Substitutions in a minibinder against Nep1

The target is the ribosomal RNA small subunit methyltransferase Nep1 from Thermofilaceae.

Target sequence: MKRISLILGDAALELVPPEIRNHPAVLNNARRRGKSPAEILLDKSIHYHAMKKLKNHEKRGRPDIVHMCLLNAHSSRLNEVGLLEVLIHTVNGEVIEINPATRIPRNYLRFTGVMEQLLVYGRVPPKGDVVLMRKLDTGLSDALRERGVMYVALLNEKGSPTTPRKLSELLMQFERHALIVGAFPHGDFSEDLYRVANVSFSLGSKAYDAWYIVARMIASLEDALGLWE

Starting binder sequence: FTEKEIFQQYLAINALANELHVIILPLLEGENTEEMRKQFEEIKAQFAEFKKTFDPEVPERHFEMMDYAIKIAESYMS

Predicted starting complex, target first:
């Protein structure tokens, strides 16, 4: 194994969509933040009433899920030794590359500010020589092909039953592989992710929180690689 | 093939990959039964049929993964 790409799939991370920018909940939030309604993150805890008419609203507006997944991924020894890449595939089909050196803000409000910059400007920081996060010009299939990823496993409740240990041993058979963890609260994966995935696995009969699954799989890969020996 | 039919082809080759991995996982643990070998031959036959019949818009990566996974399974069965 040379490297794993962790894909946070159909991530519930987006700016407030145009359909609801004039709703009072959005306008009040934007005013308090000193930002345009077009420049703030959609967040169900703030915009719940505005979201009721949005298509697939149950799957949207949960940037806190993405935050927790990134904290677990970027604090790992797997990331420290250069064996982890993180890609975000948003609910809107955008692909975001996270530089392994990026320090994810521990504070959620600071995190949301960073994500707003990313989605507005296409990169973080908006200017300068070092890019910590960037929105790619390509779709997920092209991004994986460019990275030489042949094997893409999707973690899906309907997939073949396995354990973190057994899945890690299997993944070790491939030099370049990707693991998709759904970074949304409810619903099915988009067709984009089904087109990209080669195989699906289930880690149990219950839907576990995405950040817990990220932590369990990274820990299992670290053990398989002897990183704690 | 229509766009919908091509998507069903993605689902079909992914389902076959899952069937193959039901065999590969026990192989990695050292298990190798007659039934597993019979199932493996059926999977290879089905995959050969997919190679002949699928729309070329199904990405080569899906077929390359199957070829590689089949080689892994063969190495543990011999």
């Amino acid at each position: 194994m040379k490297r794993i790409s962790l894909i946070l799939g159909d991530a519930a991370l987006e700016l407030v969509p145009p359909e609801i920018r004039n709703h009072p909940a959005v306008l009040n939030n934007a005013r308090r933040r000193g930002k345009s309604p077009a420049e703030i993150l959609l967040d169900k805890s703030i915009h719940y009433h505005a979201m009721k008419k949005l298509k697939n609203h149950e799957k949207r507006g949960r940037p806190d899920i993405v935050h927790m997944c990134l904290l677990n991924a970027h604090s790992s020894r797997l990331n420290e030794v250069g064996l982890l890449e993180v890609l975000i595939h948003t609910v809107n089909g955008e692909v975001i590359e996270i530089n392994p050196a990026t320090r994810i803000p521990r504070n959620y409000l600071r995190f949301t500010g960073v994500m707003e910059q990313l989605l507005v400007y296409g990169r973080v920081p908006p200017k300068g020589d070092v890019v910590l996060m960037r929105k790619l010009d390509t779709g997920l299939s092209d991004a994986l092909r460019e990275r030489g990823v042949m094997y893409v496993a999707l973690l899906n409740e309907k997939g073949s039953p396995t354990t973190p240990r057994k899945l890690s041993e299997l993944l070790m058979q491939f030099e370049r592989h990707a693991l998709i963890v759904g970074a949304f609260p409810h619903g099915d994966f988009s067709e984009d992710l089904y087109r990209v995935a080669n195989v699906s696995f289930s880690l149990g009969s219950k839907a576990y929180d995405a950040w817990y699954i990220v932590a369990r799989m990274i820990a299992s890969l670290e053990d398989a690689l002897g990183l704690w020996e | 093939f229509t766009e919908k039919e091509i998507f069903q082809q993605y689902l079909a080759i992914n389902a076959l990959a899952n069937e193959l991995h039901v065999i590969i996982l026990p192989l990695l643990e050292g298990e190798n039964t007659e039934e597993m070998r019979k199932q493996f031959e059926e999977i290879k036959a089905q995959f050969a049929e997919f190679k002949k019949t699928f729309d070329p818009e199904v990405p080569e990566r899906h077929f390359e993964m199957m070829d590689y996974a089949i080689k892994i399974a063969e190495s543990y069965m011999s």

All structures and outcomes here are computed predictions, and none has been measured.

Variant 1. What follows from changing the binder's Phe7 to Glu (helix 1) and Tyr76 to Trp (helix 3)? Prediction: Binding weakens greatly relative to the starting design, which remains the incumbent, the best so far. Phe7 lies against the target's Glu191, Tyr194 and Arg195. Glu loses that packing and brings its negative charge near Glu191, a plausible but unisolated cause. Either residue at 76 only grazes the target's Gln173.

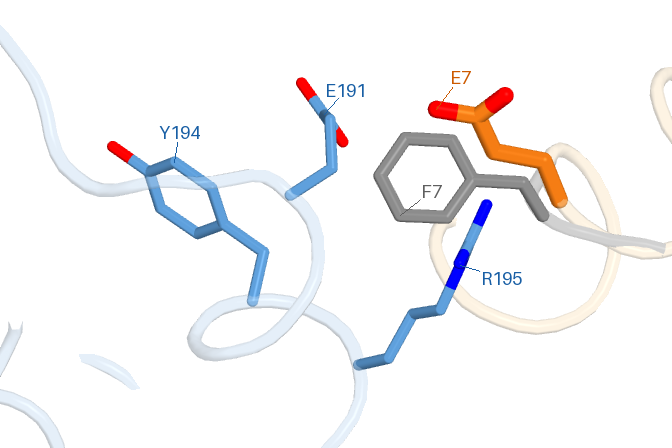
Phe7 to Glu beside Glu191, Tyr194 and Arg195, with the old side chain gray, the new one orange and target residues blue. In every panel, a dashed line is a polar contact in that particular model; the text goes by what most predictions agree on, which may be fewer bonds.

Variant 2. How does the binder fare with Asn18 to Thr and Glu29 to Tyr, both in helix 1? Prediction: The pair strengthens binding greatly and is carried forward. Thr18 keeps a hydrogen bond to the target's Ser200 backbone, trading contacts with Ser160 and Val199 for packing on Phe201. Tyr29 gives up a salt bridge with the target's Arg165 but replaces a like-charge encounter with Glu169 by a hydrogen bond. Better packing, relieved repulsion or both may account for the gain.

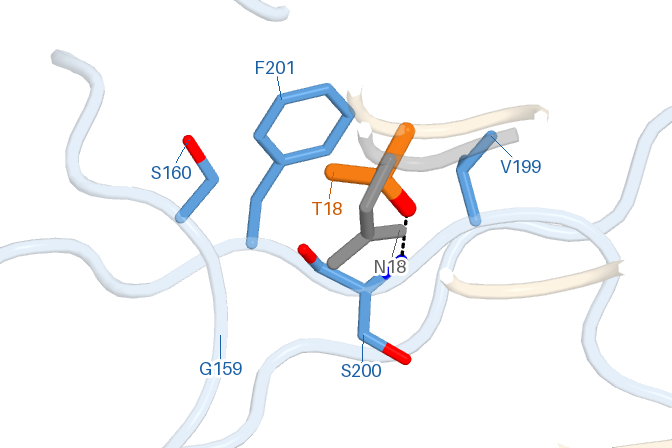
Asn18 to Thr, with target Ser160, Val199, Ser200 and Phe201.

Variant 3. What does His62 to Arg do in the binder's helix 3? Prediction: It weakens binding sharply, and the incumbent stays. His62 hydrogen-bonds to the target's Arg195 backbone and to Asn198. Arg reaches the backbones of Arg195 and Ala197 but loses Asn198, while the binder's Arg61 loses its contacts with Met150, Val196 and Asn198. The longer, charged side chain seems to disrupt its neighbour.

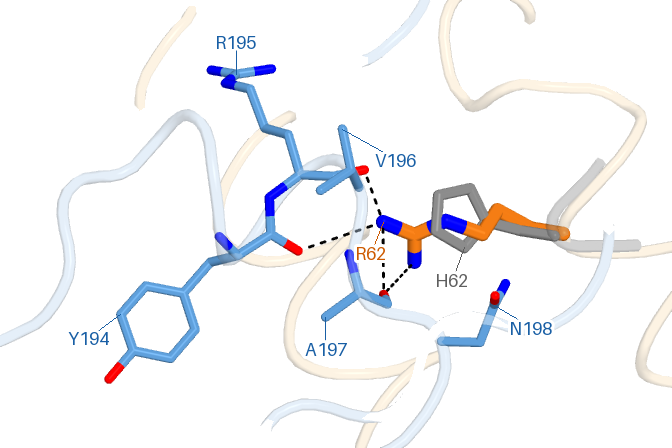
His62 to Arg, with target residues Tyr194 through Asn198.

Variant 4. What if the binder takes Leu28 to Phe in helix 1 and Met65 to His in helix 3? Prediction: Binding weakens, so neither is kept. Phe28 rests on the target's Gln173, as Leu does. His65 retains methionine's contacts with the target's Tyr151, Phe174 and Asn198 but loses Met150. A rigid, polar ring may suit this largely hydrophobic patch less well, though Phe28 could also contribute.

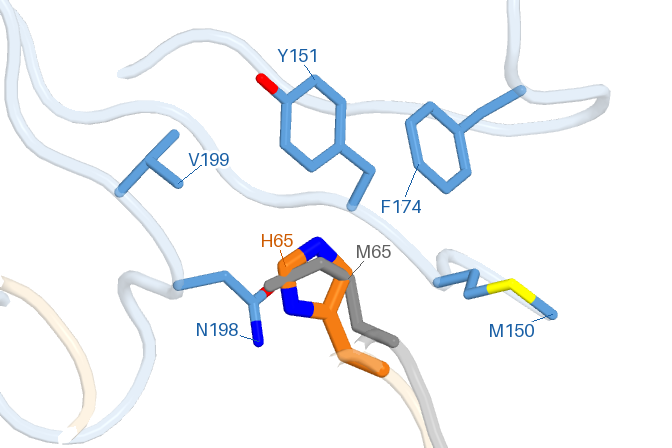
Met65 to His, with target Met150, Tyr151, Phe174 and Asn198.

Variant 5. What comes of Glu3 to Asp, early in the binder's helix 1, together with His62 to Val? Prediction: Binding is much weaker, and the incumbent stands. The shorter Asp3 loses glutamate's salt bridge to the target's Arg195. Val62, whose side chain cannot hydrogen-bond, loses histidine's links to Arg195 and Asn198. Either loss could matter.

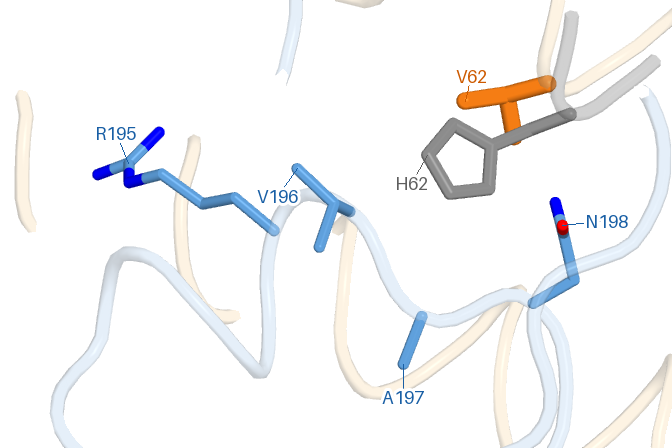
His62 to Val, with target residues Arg195 through Asn198.

Variant 6. How do Phe7 to Arg and Thr18 to Tyr affect the binder? Prediction: They weaken binding severely and are dropped. No reliable bound arrangement emerges, so the new contacts are unknown. Arg would put positive charge where Phe7 meets the target's Arg195, and Tyr might crowd the place where Thr18 meets Ser200 and Phe201, but both ideas are conjecture.

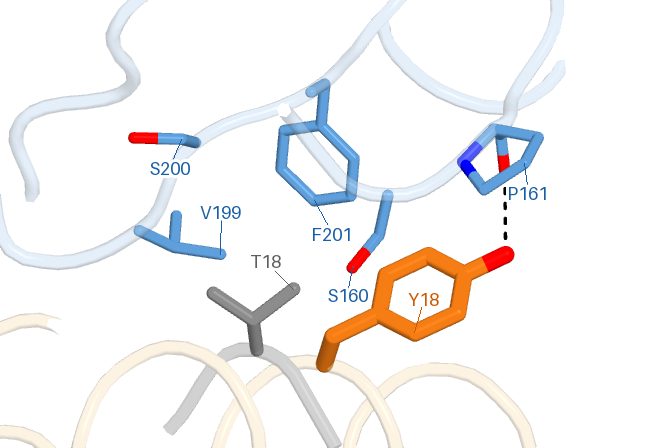
Thr18 to Tyr, with target Ser160, Val199, Ser200 and Phe201.

Variant 7. What happens with Ala17 to Arg in the binder's helix 1 and Arg61 to Phe in helix 3? Prediction: Binding weakens greatly, leaving the incumbent in place. The variant's position on the target is too uncertain to read contacts from. In the incumbent, Ala17 just brushes the target's Asn198 and Val199, and Arg may not fit there. Phe also cannot supply Arg61's hydrogen bonds to the target's Val196 backbone and Asn198.

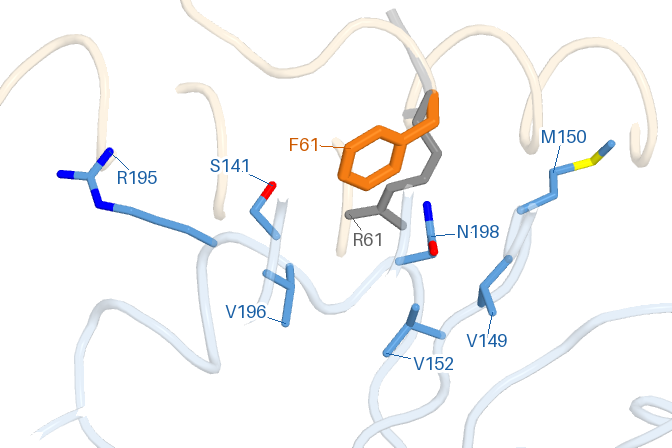
Arg61 to Phe, superimposed on the earlier design's pose, with target Met150, Val196 and Asn198.

Variant 8. What is the effect of the binder's Phe7 to Ser alone? Prediction: It weakens binding and is not retained. Ser hydrogen-bonds to the target's Glu191 and Arg195, but the ring's packing against those residues and Tyr194 disappears. Exposed hydrogen bonds, which compete with water, apparently do not repay the loss of a broad nonpolar contact.

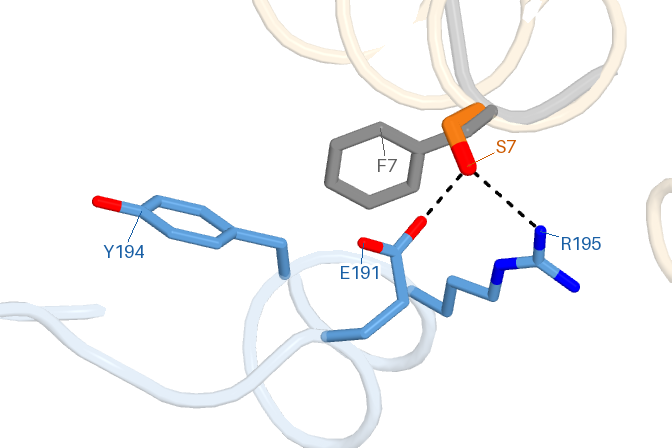
Phe7 to Ser, with target Glu191, Tyr194 and Arg195.

Variant 9. How does the binder respond to Glu3 to Ile with His62 to Tyr? Prediction: Binding is far weaker, and both are discarded. Uncharged Ile3 forfeits the salt bridge to the target's Arg195. Tyr62 hydrogen-bonds to the target's backbone at Arg195 and Val196 but misses Asn198. Arg, Val and Tyr at 62 all lose that bond, suggesting it matters, although only Arg is tested alone.

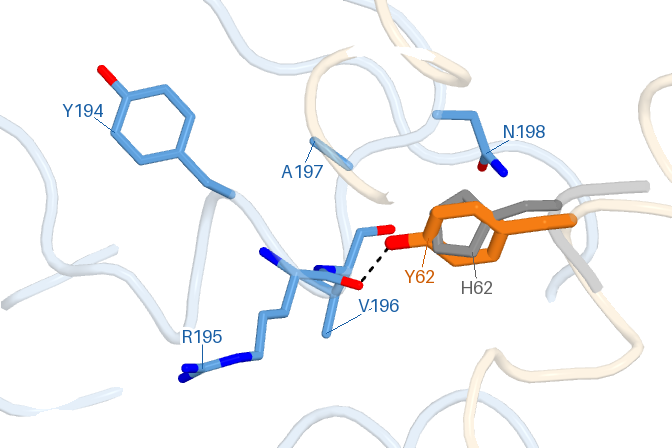
His62 to Tyr, with target residues Tyr194 through Asn198.

Variant 10. What does Tyr76 to Lys do near the end of the binder's helix 3? Prediction: It strengthens binding, and this variant becomes the incumbent. Neither side chain makes a lasting contact with the target, so the contacts do not explain the gain.

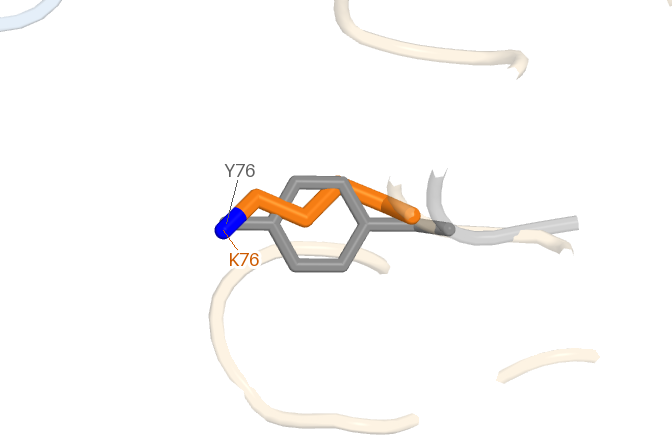
Tyr76 to Lys, with no target residue close enough to be drawn.

Variant 11. What results from Tyr10 to Trp and His21 to Leu in the binder's helix 1? Prediction: The pair weakens binding substantially and is set aside. Trp10 leans on the target's Arg195, as Tyr does. Leu21 keeps histidine's packing on the target's Tyr151, Leu170 and Val199 and adds Phe201, while the binder's His62 loses its hydrogen bond to Asn198. That remote loss may outweigh the added packing, but which substitution causes it is unclear.

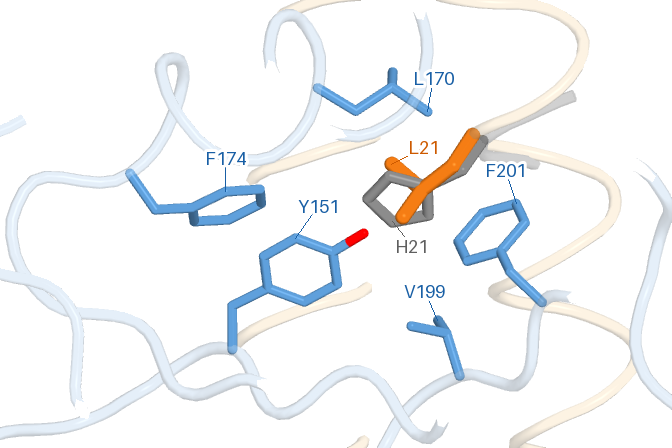
His21 to Leu, with target Tyr151, Leu170, Val199 and Phe201.

Variant 12. Where do Asn14 to Tyr and Val22 to Ser, both in helix 1, leave the binder? Prediction: Binding weakens, and the incumbent is unchanged. Tyr14 reaches the target's Leu154, Asn156 and Tyr194 but lacks asparagine's hydrogen bond to the Ala197 backbone. Ser22 forms a backbone hydrogen bond with the target's Ser160, which Val scarcely meets. Meanwhile, binder Thr18 leaves Phe201, and His21 and Ile24 leave Leu170, so the new contacts may come at the cost of the helix's seating.

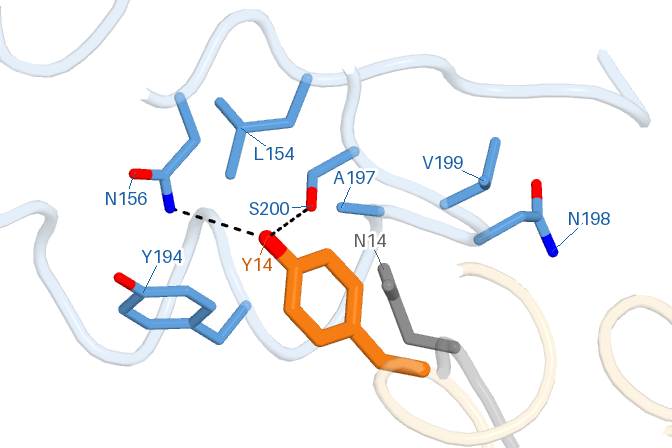
Asn14 to Tyr, with target Leu154, Asn156, Tyr194, Ala197 and Ser200.

Variant 13. What about Tyr10 to Phe and Ile24 to Val in the binder's helix 1? Prediction: Together they weaken binding and are not adopted. Position 10 still sits against the target's Arg195 and position 24 against Leu170. Each side chain is trimmed, by a hydroxyl or a methyl group, but the unchanged contacts offer no explanation.

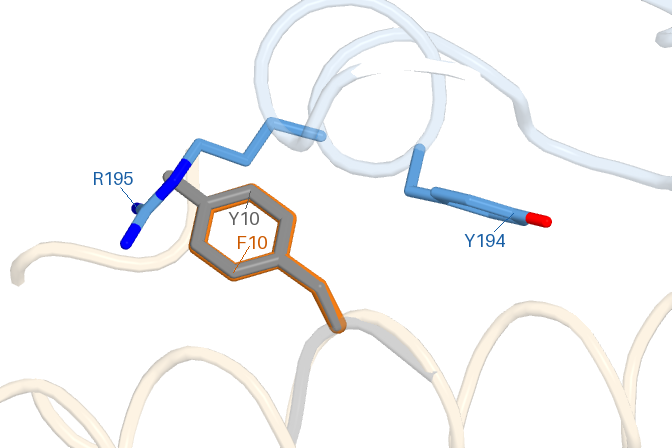
Tyr10 to Phe, with target Tyr194 and Arg195.

Variant 14. How do His21 to Ser and Leu25 to Ile play out in the binder's helix 1? Prediction: Binding strengthens, and both enter the incumbent. Ser21 hydrogen-bonds to the target's Tyr151, where His only packs, and keeps Leu170 while exchanging Val199 for Phe201. Ile25 meets the target's Lys166 and Leu170, as Leu does. Binder Thr18 gains contact with Val199 and Leu28 with Glu169, while contacts in helix 3 shift. A small polar residue may let helix 1 settle better, though its share cannot be separated from that of Ile25.

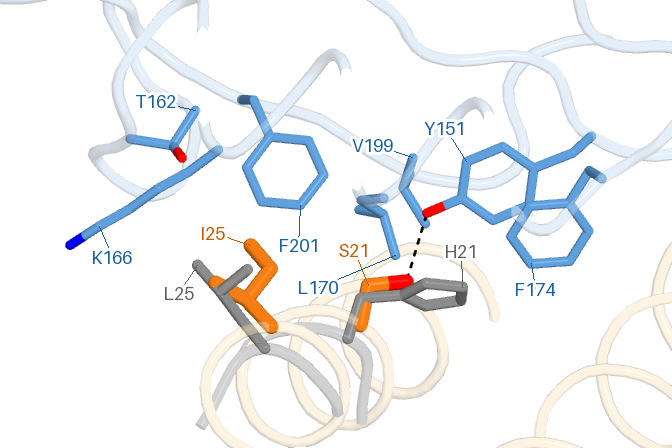
His21 to Ser and Leu25 to Ile, with target Tyr151, Lys166, Leu170 and Phe201.

Variant 15. What follows from Ala17 to Val and Leu28 to Met in the binder's helix 1? Prediction: They weaken binding greatly, and the incumbent holds. Val17 presses on the target's Asn198 and Val199, which Ala only skims. Met28 adds the target's Leu170 to leucine's contacts with Glu169 and Gln173, but binder Thr18 loses Phe201. Extra bulk at either position may lift the helix out of place.

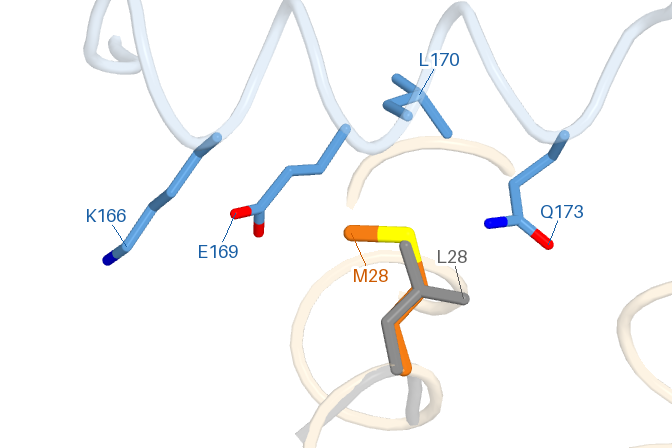
Leu28 to Met, with target Glu169, Leu170 and Gln173.

The best design overall is variant 14, predicted to bind far more strongly than the start. It carries Asn18 to Thr, His21 to Ser, Leu25 to Ile, Glu29 to Tyr and Tyr76 to Lys, and its interface is modelled with confidence.

Final binder sequence: FTEKEIFQQYLAINALATELSVIIIPLLYGENTEEMRKQFEEIKAQFAEFKKTFDPEVPERHFEMMDYAIKIAESKMS

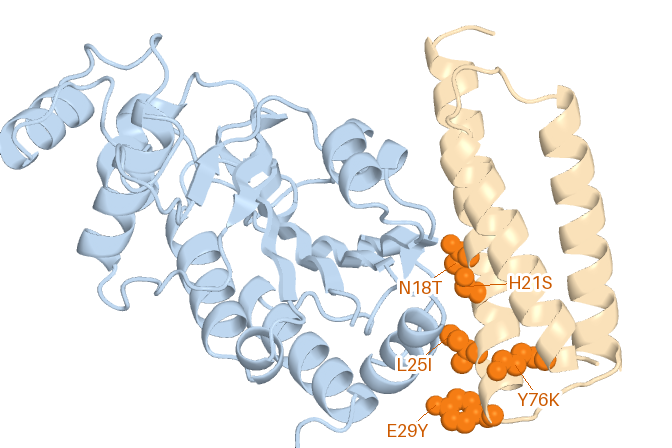
The whole final complex, with the target pale blue, the binder pale orange and side chains that differ from the start as orange spheres.

For this target, the predictions favor a binder helix 1 with aromatic Phe7 and Tyr10 against the target helix bearing Arg195, then compact polar residues along the target's strands: Asn14 and Thr18 bonding to Ser200, and Ser21 to Tyr151. Aliphatic Ile24, Ile25 and Leu28 cover the target helix around Leu170, and neutral Tyr29 bonds to Arg165 and Glu169. In binder helix 3, they favor Arg61 and His62 hydrogen-bonding to the target's Asn198 and nearby backbone, with Met65, Tyr68 and Ile72 over the hydrophobic patch of Met150, Tyr151 and Phe174. Lys is favored over Tyr at 76, without an evident interface reason.

The clearest things to avoid are losing the ring at binder position 7 and putting Arg at 62. With less certainty, since the evidence comes from paired substitutions, the predictions also disfavor other replacements for His62, losing Glu3's salt bridge, acids facing the target's glutamates, and larger side chains at 14, 17 or 28, even where they add contacts.